Side-chain swaps in a minibinder against a Sphingobacterium DUF4625 protein

The target, a DUF4625 domain-containing protein from Sphingobacterium: MNRLSLCIAVVLLTMACGKKDNPQPENELTYNGQAITLASASYIIANDYESLEVYSEDQQCMINILLSKLGNEVAQGTYTYANQNNNPNYNPSENFWYGHILVADEPVDEVVSGSVSIRKTGSNYQITFDLVAEKSTIKGRYAGPVNISP

The starting binder, 65 residues long: MRKRVKVKIYKDGFYLIAVITDEDGDEVTIYIPLADPENLDKDFKKIAAIILKALQSAGYIVELE

The two are predicted to dock like this:
């Protein structure tokens, strides 16, 4: 019956619109073929810059993104790498000026392009990395609290 | 295992000041004059990036303050 099928479809659509899980693992970053579990994040609001720091469980691996001074809260937006030193088009609201990743005993790997996205959802944050560093790509996501330092 | 340092970097007038503290509480303060008065923020960021890269290439995890 068309009306019964429509009622079932409406109920299913309502349930499907409620929540959708992302098949990509949360709190994981892929770098140089390695999966790194991300466990914590800090955001530093200094006088002359802002810094996002995201750490592995053992605190021995981290990714660091430096933004301009923007405000007094964790920045929200999508920020694309731009070398501020030689780029007249650098825009504090759209760009970050330095990034790198440290992994265990490997040399530091500096970001040369790509983006980071920061969004607040309730009391937590969703941070997505889509970056190119000198040696490899940095792709992943952190979902969780962010410790904010003045 | 990488060792940690805490680093506070800021401008004071025409200087970049970096305060570096190791896990034992030993502290070094570096004063670096900024050369371009028309673009102090650019010089600051350039020198700050150099300091961070140098410390981390030497094997430290840098915790900014």
């Amino acid at each position: 019956m068309n009306r019964l099928s429509l009622c079932i479809a409406v109920v299913l659509l309502t349930m499907a619109c409620g929540k959708k899980d992302n098949p990509q693992p949360e709190n994981e970053l892929t770098y140089n073929g390695q999966a790194i579990t991300l466990a914590s994040a800090s955001y530093i609001i200094a006088n002359d810059y802002e810094s996002l720091e995201v750490y592995s469980e053992d605190q021995q691996c981290m990714i660091n993104i430096l933004l301009s001074k923007l405000g007094n809260e964790v920045a929200q937006g999508t920020y694309t790498y731009a070398n501020q030193n030689n780029n007249p088009n650098y825009n504090p609201s759209e760009n970050f000026w330095y990034g790198h990743i440290l992994v265990a005993d490997e040399p530091v790997d500096e970001v040369v392009s790509g983006s980071v996205s920061i969004r607040k959802t309730g009391s937590n944050y969703q941070i997505t990395f889509d970056l190119v560093a000198e040696k490899s790509t940095i792709k992943g996501r952190y979902a969780g609290p962010v410790n904010i330092s003045p | 295992m990488r060792k940690r340092v805490k680093v506070k970097i800021y401008k004071d007038g025409f200087y970049l000041i970096a305060v570096i503290t190791d896990e034992d509480g030993d502290e070094v303060t570096i004063y670096i004059p900024l050369a371009d008065p028309e673009n102090l923020d650019k010089d600051f960021k350039k020198i700050a990036a150099i300091i961070l890269k140098a410390l981390q290439s030497a094997g430290y995890i840098v915790e900014l303050e």

The site was a face of target strands bearing Tyr55, Leu66, Trp97, Tyr98, His100 and Leu102, rimmed by loops carrying Asp48, Tyr49, Gln60 and Asn85. The binder met it with its first helix, its first and fourth strands and its N-terminal loop. Every structure and binding outcome here came from computation, and nothing was measured.

The first design swapped binder glutamate 63 to arginine, and predicted binding was improved. In the fourth strand, the glutamate had only grazed target Glu53 and Tyr55. Arginine lay against Tyr55 and hydrogen-bonded to it and to target Gln59, and removing a negative charge near Glu53 may also have helped. This became the running best.

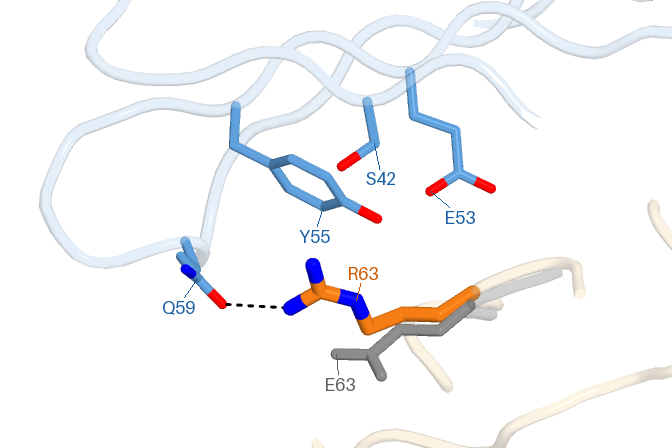
Glutamate 63 to arginine near target Glu53, Tyr55 and Gln59, with the old side chain gray, the new one orange and target residues blue. In every panel, a dashed line is a polar contact in that particular model; the description keeps to bonds found in a majority of the models.

Swapping arginine 2 to phenylalanine, arginine 4 to tryptophan and isoleucine 61 to leucine made the modelled interaction weaker. Phe2, in the N-terminal loop, gained packing but lost the arginine's hydrogen bonds to target Gln60 and the Glu106 backbone. Leu61 traded target Gln60 for Met62. Trp4 settled on target Tyr55 while binder Arg63 stopped packing there, suggesting competition for the ring.

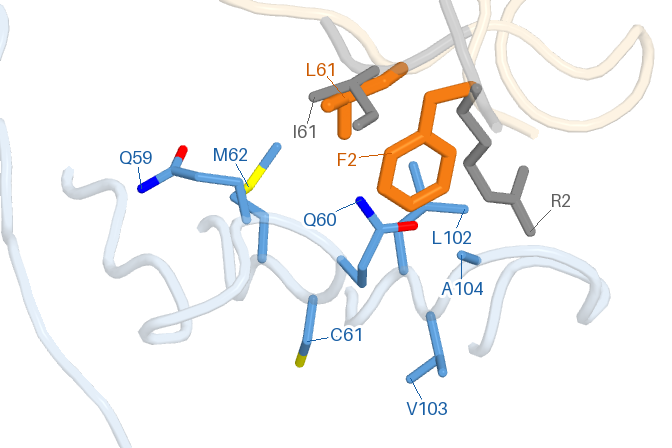
Arginine 2 to phenylalanine and isoleucine 61 to leucine, near target Gln60, Met62 and Leu102.

With arginine 4 to lysine alone, predicted binding was essentially unchanged. This first-strand arginine had hardly reached target Gln59 and Gln60. Lysine kept the charge and hydrogen-bonded to Gln59, but offered no clear advantage, so arginine stayed.

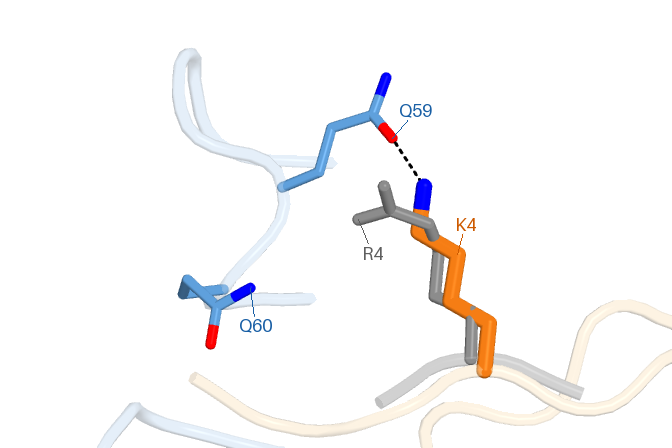
Arginine 4 to lysine beside target Gln59 and Gln60.

Isoleucine 61 to tyrosine, in the fourth strand, scored about level with the running best. Isoleucine had rested on target Gln60 and Leu102. The ring kept Leu102, reached Met62 and hydrogen-bonded to the Gln59 backbone, while binder Arg2 lost its bond to Gln60. Gains and losses may have cancelled, and the swap was dropped.

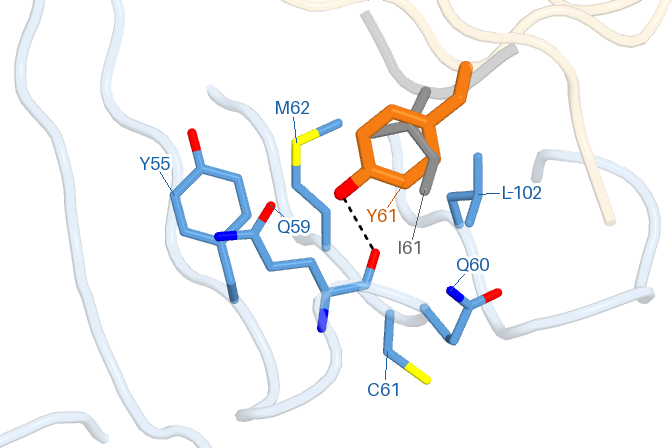
Isoleucine 61 to tyrosine among target Gln59, Gln60, Met62 and Leu102.

Pairing arginine 2 to tyrosine with isoleucine 61 to methionine was predicted to boost binding. Tyr2 kept the packing on target Leu102 and the hydrogen bond to the Glu106 backbone. Met61 retained the isoleucine's partners and added target Tyr55, Cys61 and Met62, plausibly because a flexible, unbranched chain could follow that surface. Both swaps entered the running best.

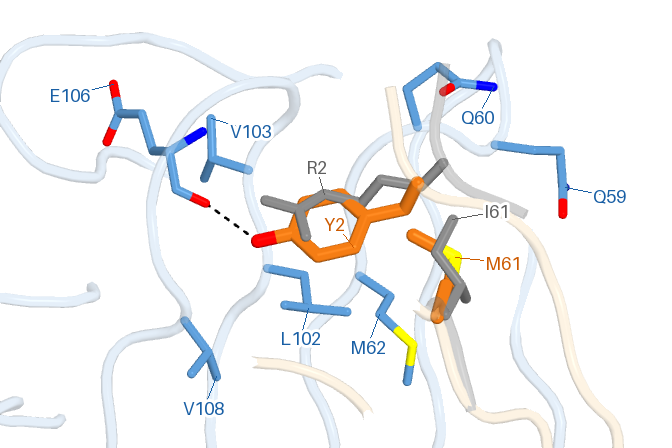
Arginine 2 to tyrosine and isoleucine 61 to methionine, near target Met62, Leu102 and Glu106.

The next design combined methionine 1 to leucine, phenylalanine 44 to isoleucine and leucine 64 to valine, and scored far below the running best. Met1 had touched target Gln60, helix residue Phe44 had covered target Asp48 and Tyr49, and Leu64 had lain against target Tyr49 and Leu66. No reliable binding arrangement emerged, so new contacts could not be read.

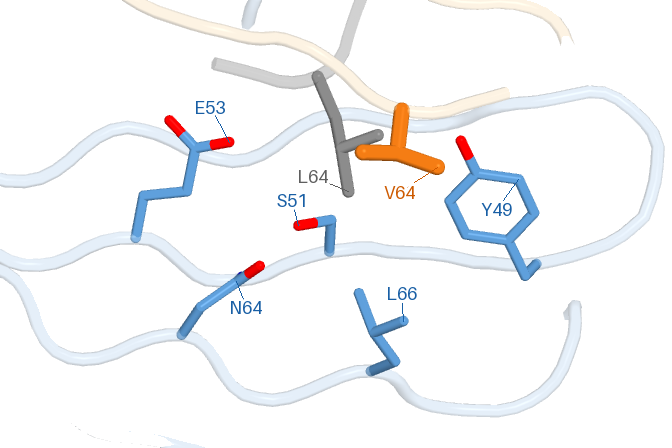
Leucine 64 to valine near target Tyr49, Glu53 and Leu66.

Aspartate 41 to leucine, leucine 64 to methionine and glutamate 65 to aspartate were together expected to reduce affinity greatly. The complex could not be modelled with confidence. Binder Asp41 and Glu65 had only skimmed the target, which made the well-packed Leu64 a suspect, though an unproven one.

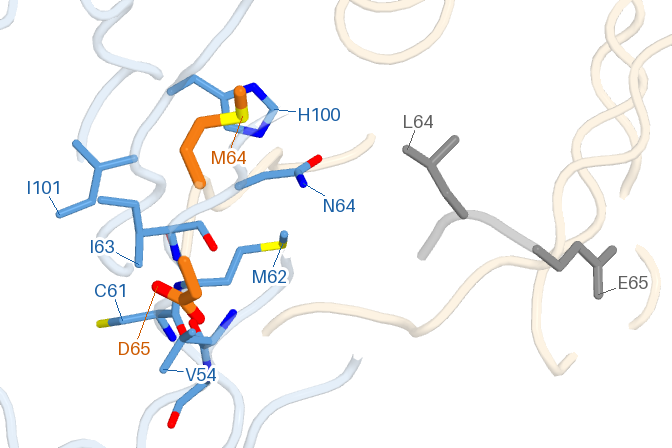
Leucine 64 to methionine and glutamate 65 to aspartate, overlaid on the earlier design's pose near target Tyr55, Met62 and Asn64.

Alanine 48 to tryptophan sharply diminished predicted binding. This helix alanine had sat directly against target Trp97, and the variant found no dependable placement. Where a methyl group already reached the target, there was probably no room for an indole.

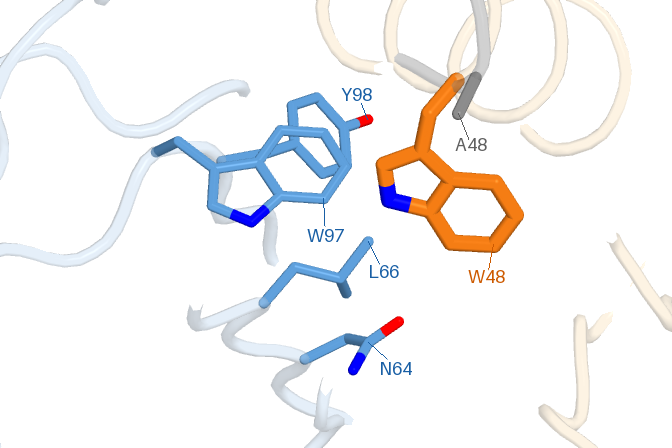
Alanine 48 to tryptophan, overlaid on the earlier design's pose near target Leu66, Trp97 and Tyr98.

When tyrosine 2 was swapped to leucine, the modelled interaction got weaker. Leucine touched target Gln60, Leu102 and Ala104 but could not hydrogen-bond to the Glu106 backbone, and binder Met61 lost some packing. Arginine and tyrosine had both made that bond, whereas phenylalanine and leucine had not, suggesting that the position benefited from a long hydrogen-bond donor.

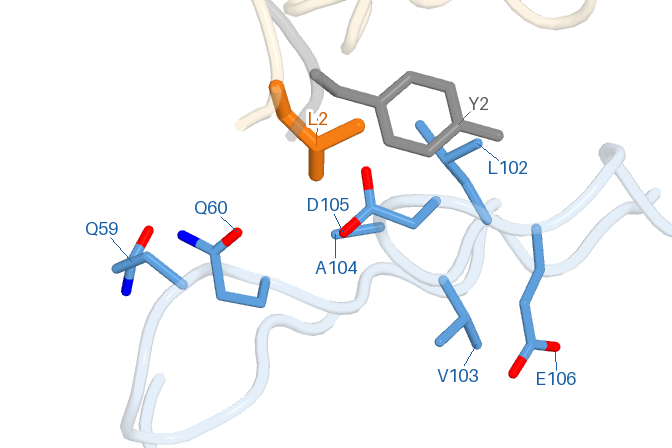
Tyrosine 2 to leucine near target Gln60, Leu102, Ala104 and Glu106.

Phenylalanine 44 to isoleucine, now on its own, scored far below the running best. The binder again had no trustworthy position on the target. A short, branched chain presumably could not replace the flat ring against target Asp48 and Tyr49, and this swap could by itself account for the earlier loss in the triple containing it.

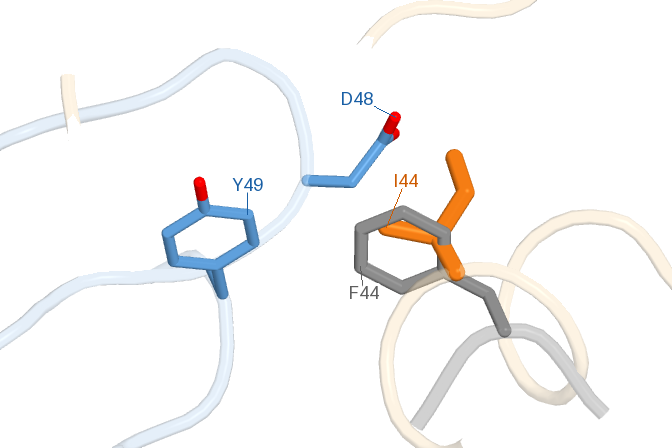
Phenylalanine 44 to isoleucine beside target Asp48 and Tyr49.

A design with methionine 1 to glutamine, lysine 42 to histidine and arginine 63 to asparagine had greatly reduced predicted binding. Gln1 preserved the methionine's contacts, and helix position 42 moved from target Asn85 to Gln84. Asn63 hydrogen-bonded to target Tyr55, which the arginine had only brushed in the running best. The contacts did not explain so large a drop, although two positive charges had been removed opposite an acidic target.

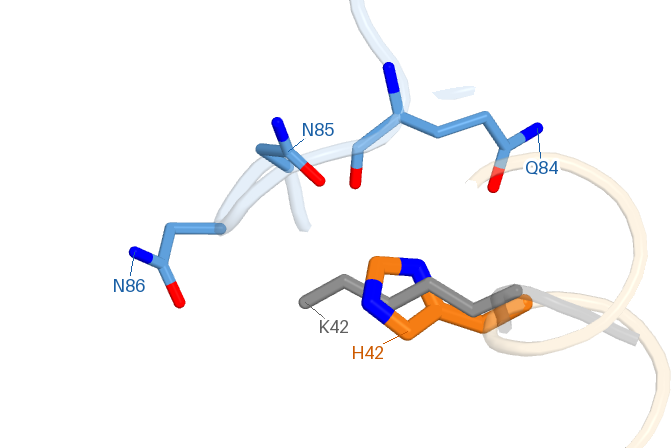
Lysine 42 to histidine near target Gln84, Asn85 and Asn86.

Methionine 61 to phenylalanine with leucine 64 to asparagine was expected to reduce affinity. Phe61 gained target Gln59 but gave up Gln60 and Cys61. The new asparagine hydrogen-bonded to target Tyr49, Ser51, Glu53 and Asn64, yet lost the leucine's contact with Leu66. Polar groups pay to shed water, so added hydrogen bonds need not make up for lost nonpolar packing.

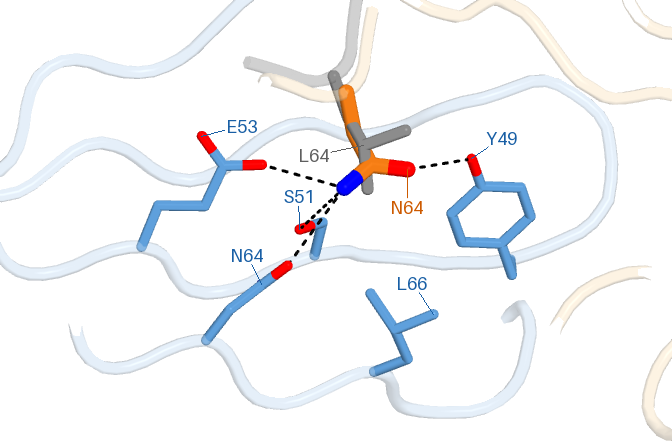
Leucine 64 to asparagine among target Tyr49, Ser51, Glu53, Asn64 and Leu66.

After lysine 42 to isoleucine, alanine 49 to leucine and methionine 61 to valine, the modelled interaction got much weaker. Ile42 no longer rested on target Asn85, while Leu49, in the helix, added target Trp97 to the alanine's contact with Tyr98. Val61 reached only target Leu102, and binder Tyr2 lost its hold on Leu102 and Glu106. Shortening position 61 may have loosened that corner, but no swap was isolated.

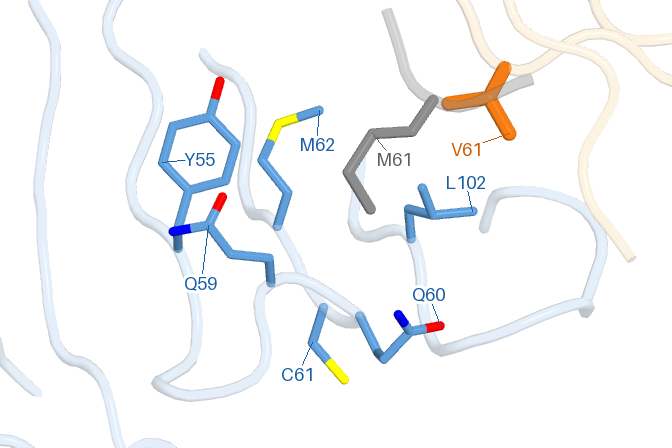
Methionine 61 to valine near target Tyr55, Gln60, Met62 and Leu102.

Alanine 49 to tyrosine plus glutamine 56 to histidine was predicted to diminish binding markedly. The new tyrosine stayed on target Tyr98 and hydrogen-bonded to Glu110. His56 shifted the glutamine's hydrogen bond from target His100 to Tyr98 and left Leu102. Binder Met61 lost target Tyr55 and Cys61, as if the added rings on the helix had disturbed the fit.

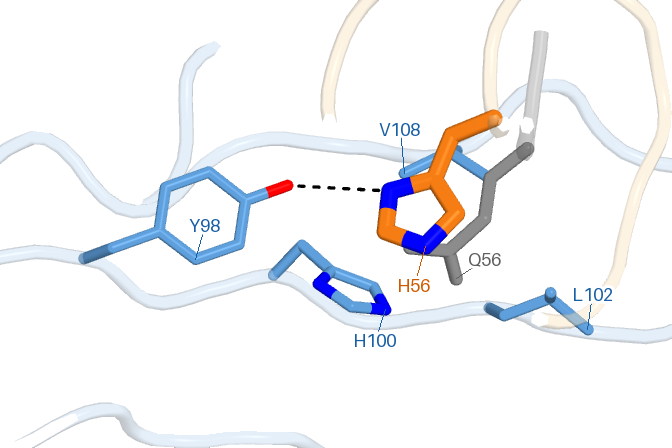
Glutamine 56 to histidine among target Tyr98, His100, Leu102 and Val108.

Valine 7 to alanine, lysine 46 to asparagine and glutamine 56 to alanine together scored far above the running best. Ala7, in the first strand, made no lasting target contact, and Asn46 turned packing on target Asn85 into a hydrogen bond. Ala56 gave up target His100 and Leu102, keeping only Val108. Binder Lys53 gained a backbone hydrogen bond to target Tyr98 and a salt bridge to Glu134, perhaps because the helix could sit closer. All three swaps were carried forward and shared the credit.

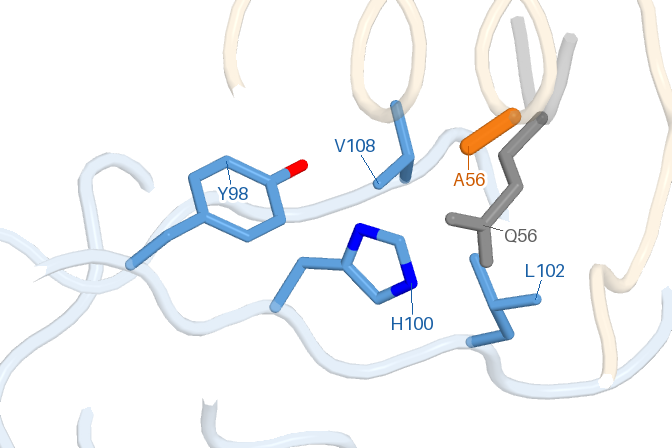
Glutamine 56 to alanine near target Tyr98, His100, Leu102 and Val108.

Alanine 56 to isoleucine made the modelled interaction far weaker. Isoleucine regained target His100 and Leu102, but binder Lys53 lost its new bonds and binder Leu52 left target Leu66. This supported the idea that bulk at position 56 propped the helix away from better contacts.

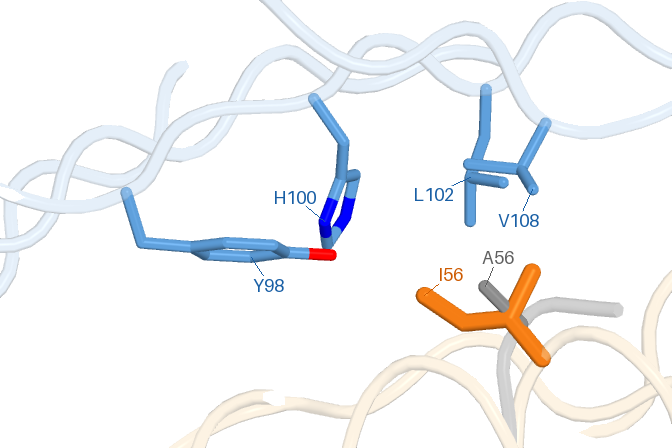
Alanine 56 to isoleucine near target His100, Leu102 and Val108.

Methionine 1 to glutamine with lysine 11 to leucine left predicted binding about the same. Gln1 gained a hydrogen bond to target Gln60 and lost the backbone bond to Asp105. Leu11, in the first strand, forfeited the salt bridge and packing with target Asp48 but kept the backbone hydrogen bond. Both positions seemed tolerant, unless the effects offset each other, and neither swap was kept.

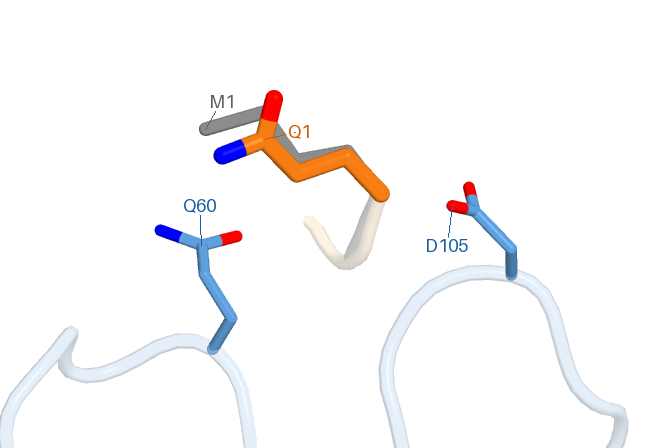
Methionine 1 to glutamine beside target Gln60 and Asp105.

The best design overall carried Tyr2, Ala7, Asn46, Ala56, Met61 and Arg63. It scored far above the start, and its interface was predicted with confidence.

Its sequence: MYKRVKAKIYKDGFYLIAVITDEDGDEVTIYIPLADPENLDKDFKNIAAIILKALASAGYMVRLE

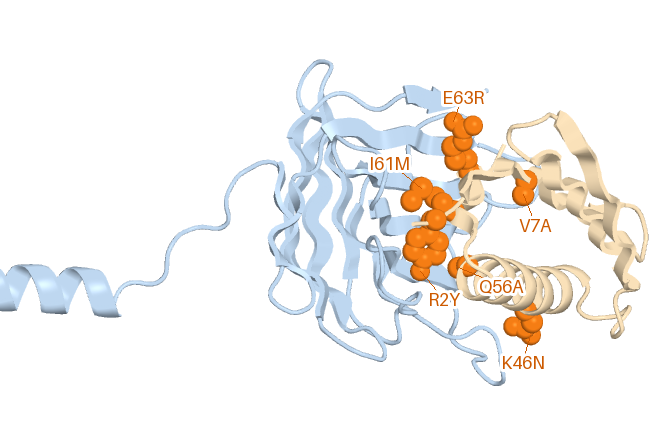
The whole final complex, with the target pale blue, the binder pale orange and side chains that differ from the start as orange spheres.

The predictions favored a close-fitting binder helix, with an aromatic ring at 44 against target Asp48 and Tyr49, and small side chains at 48 and 56 against target Trp97 and Val108. Ala49 probably also suited its place on target Tyr98, though it was never swapped alone. Binder Leu52 on target Leu66, and binder Lys53 paired with target Glu110 and Glu134, supported this fit but were not varied.

Beyond the helix, the models favored a long hydrogen-bond donor at binder position 2 for the target's Glu106 backbone, and arginine over glutamate at 63 beside target Tyr55. On evidence from combined swaps, they also preferred methionine at 61, spanning target Tyr55, Met62 and Leu102, and leucine at 64 against target Tyr49 and Leu66. They argued against removing the ring at 44, crowding the helix face, or accepting extra local contacts at the cost of the fit elsewhere.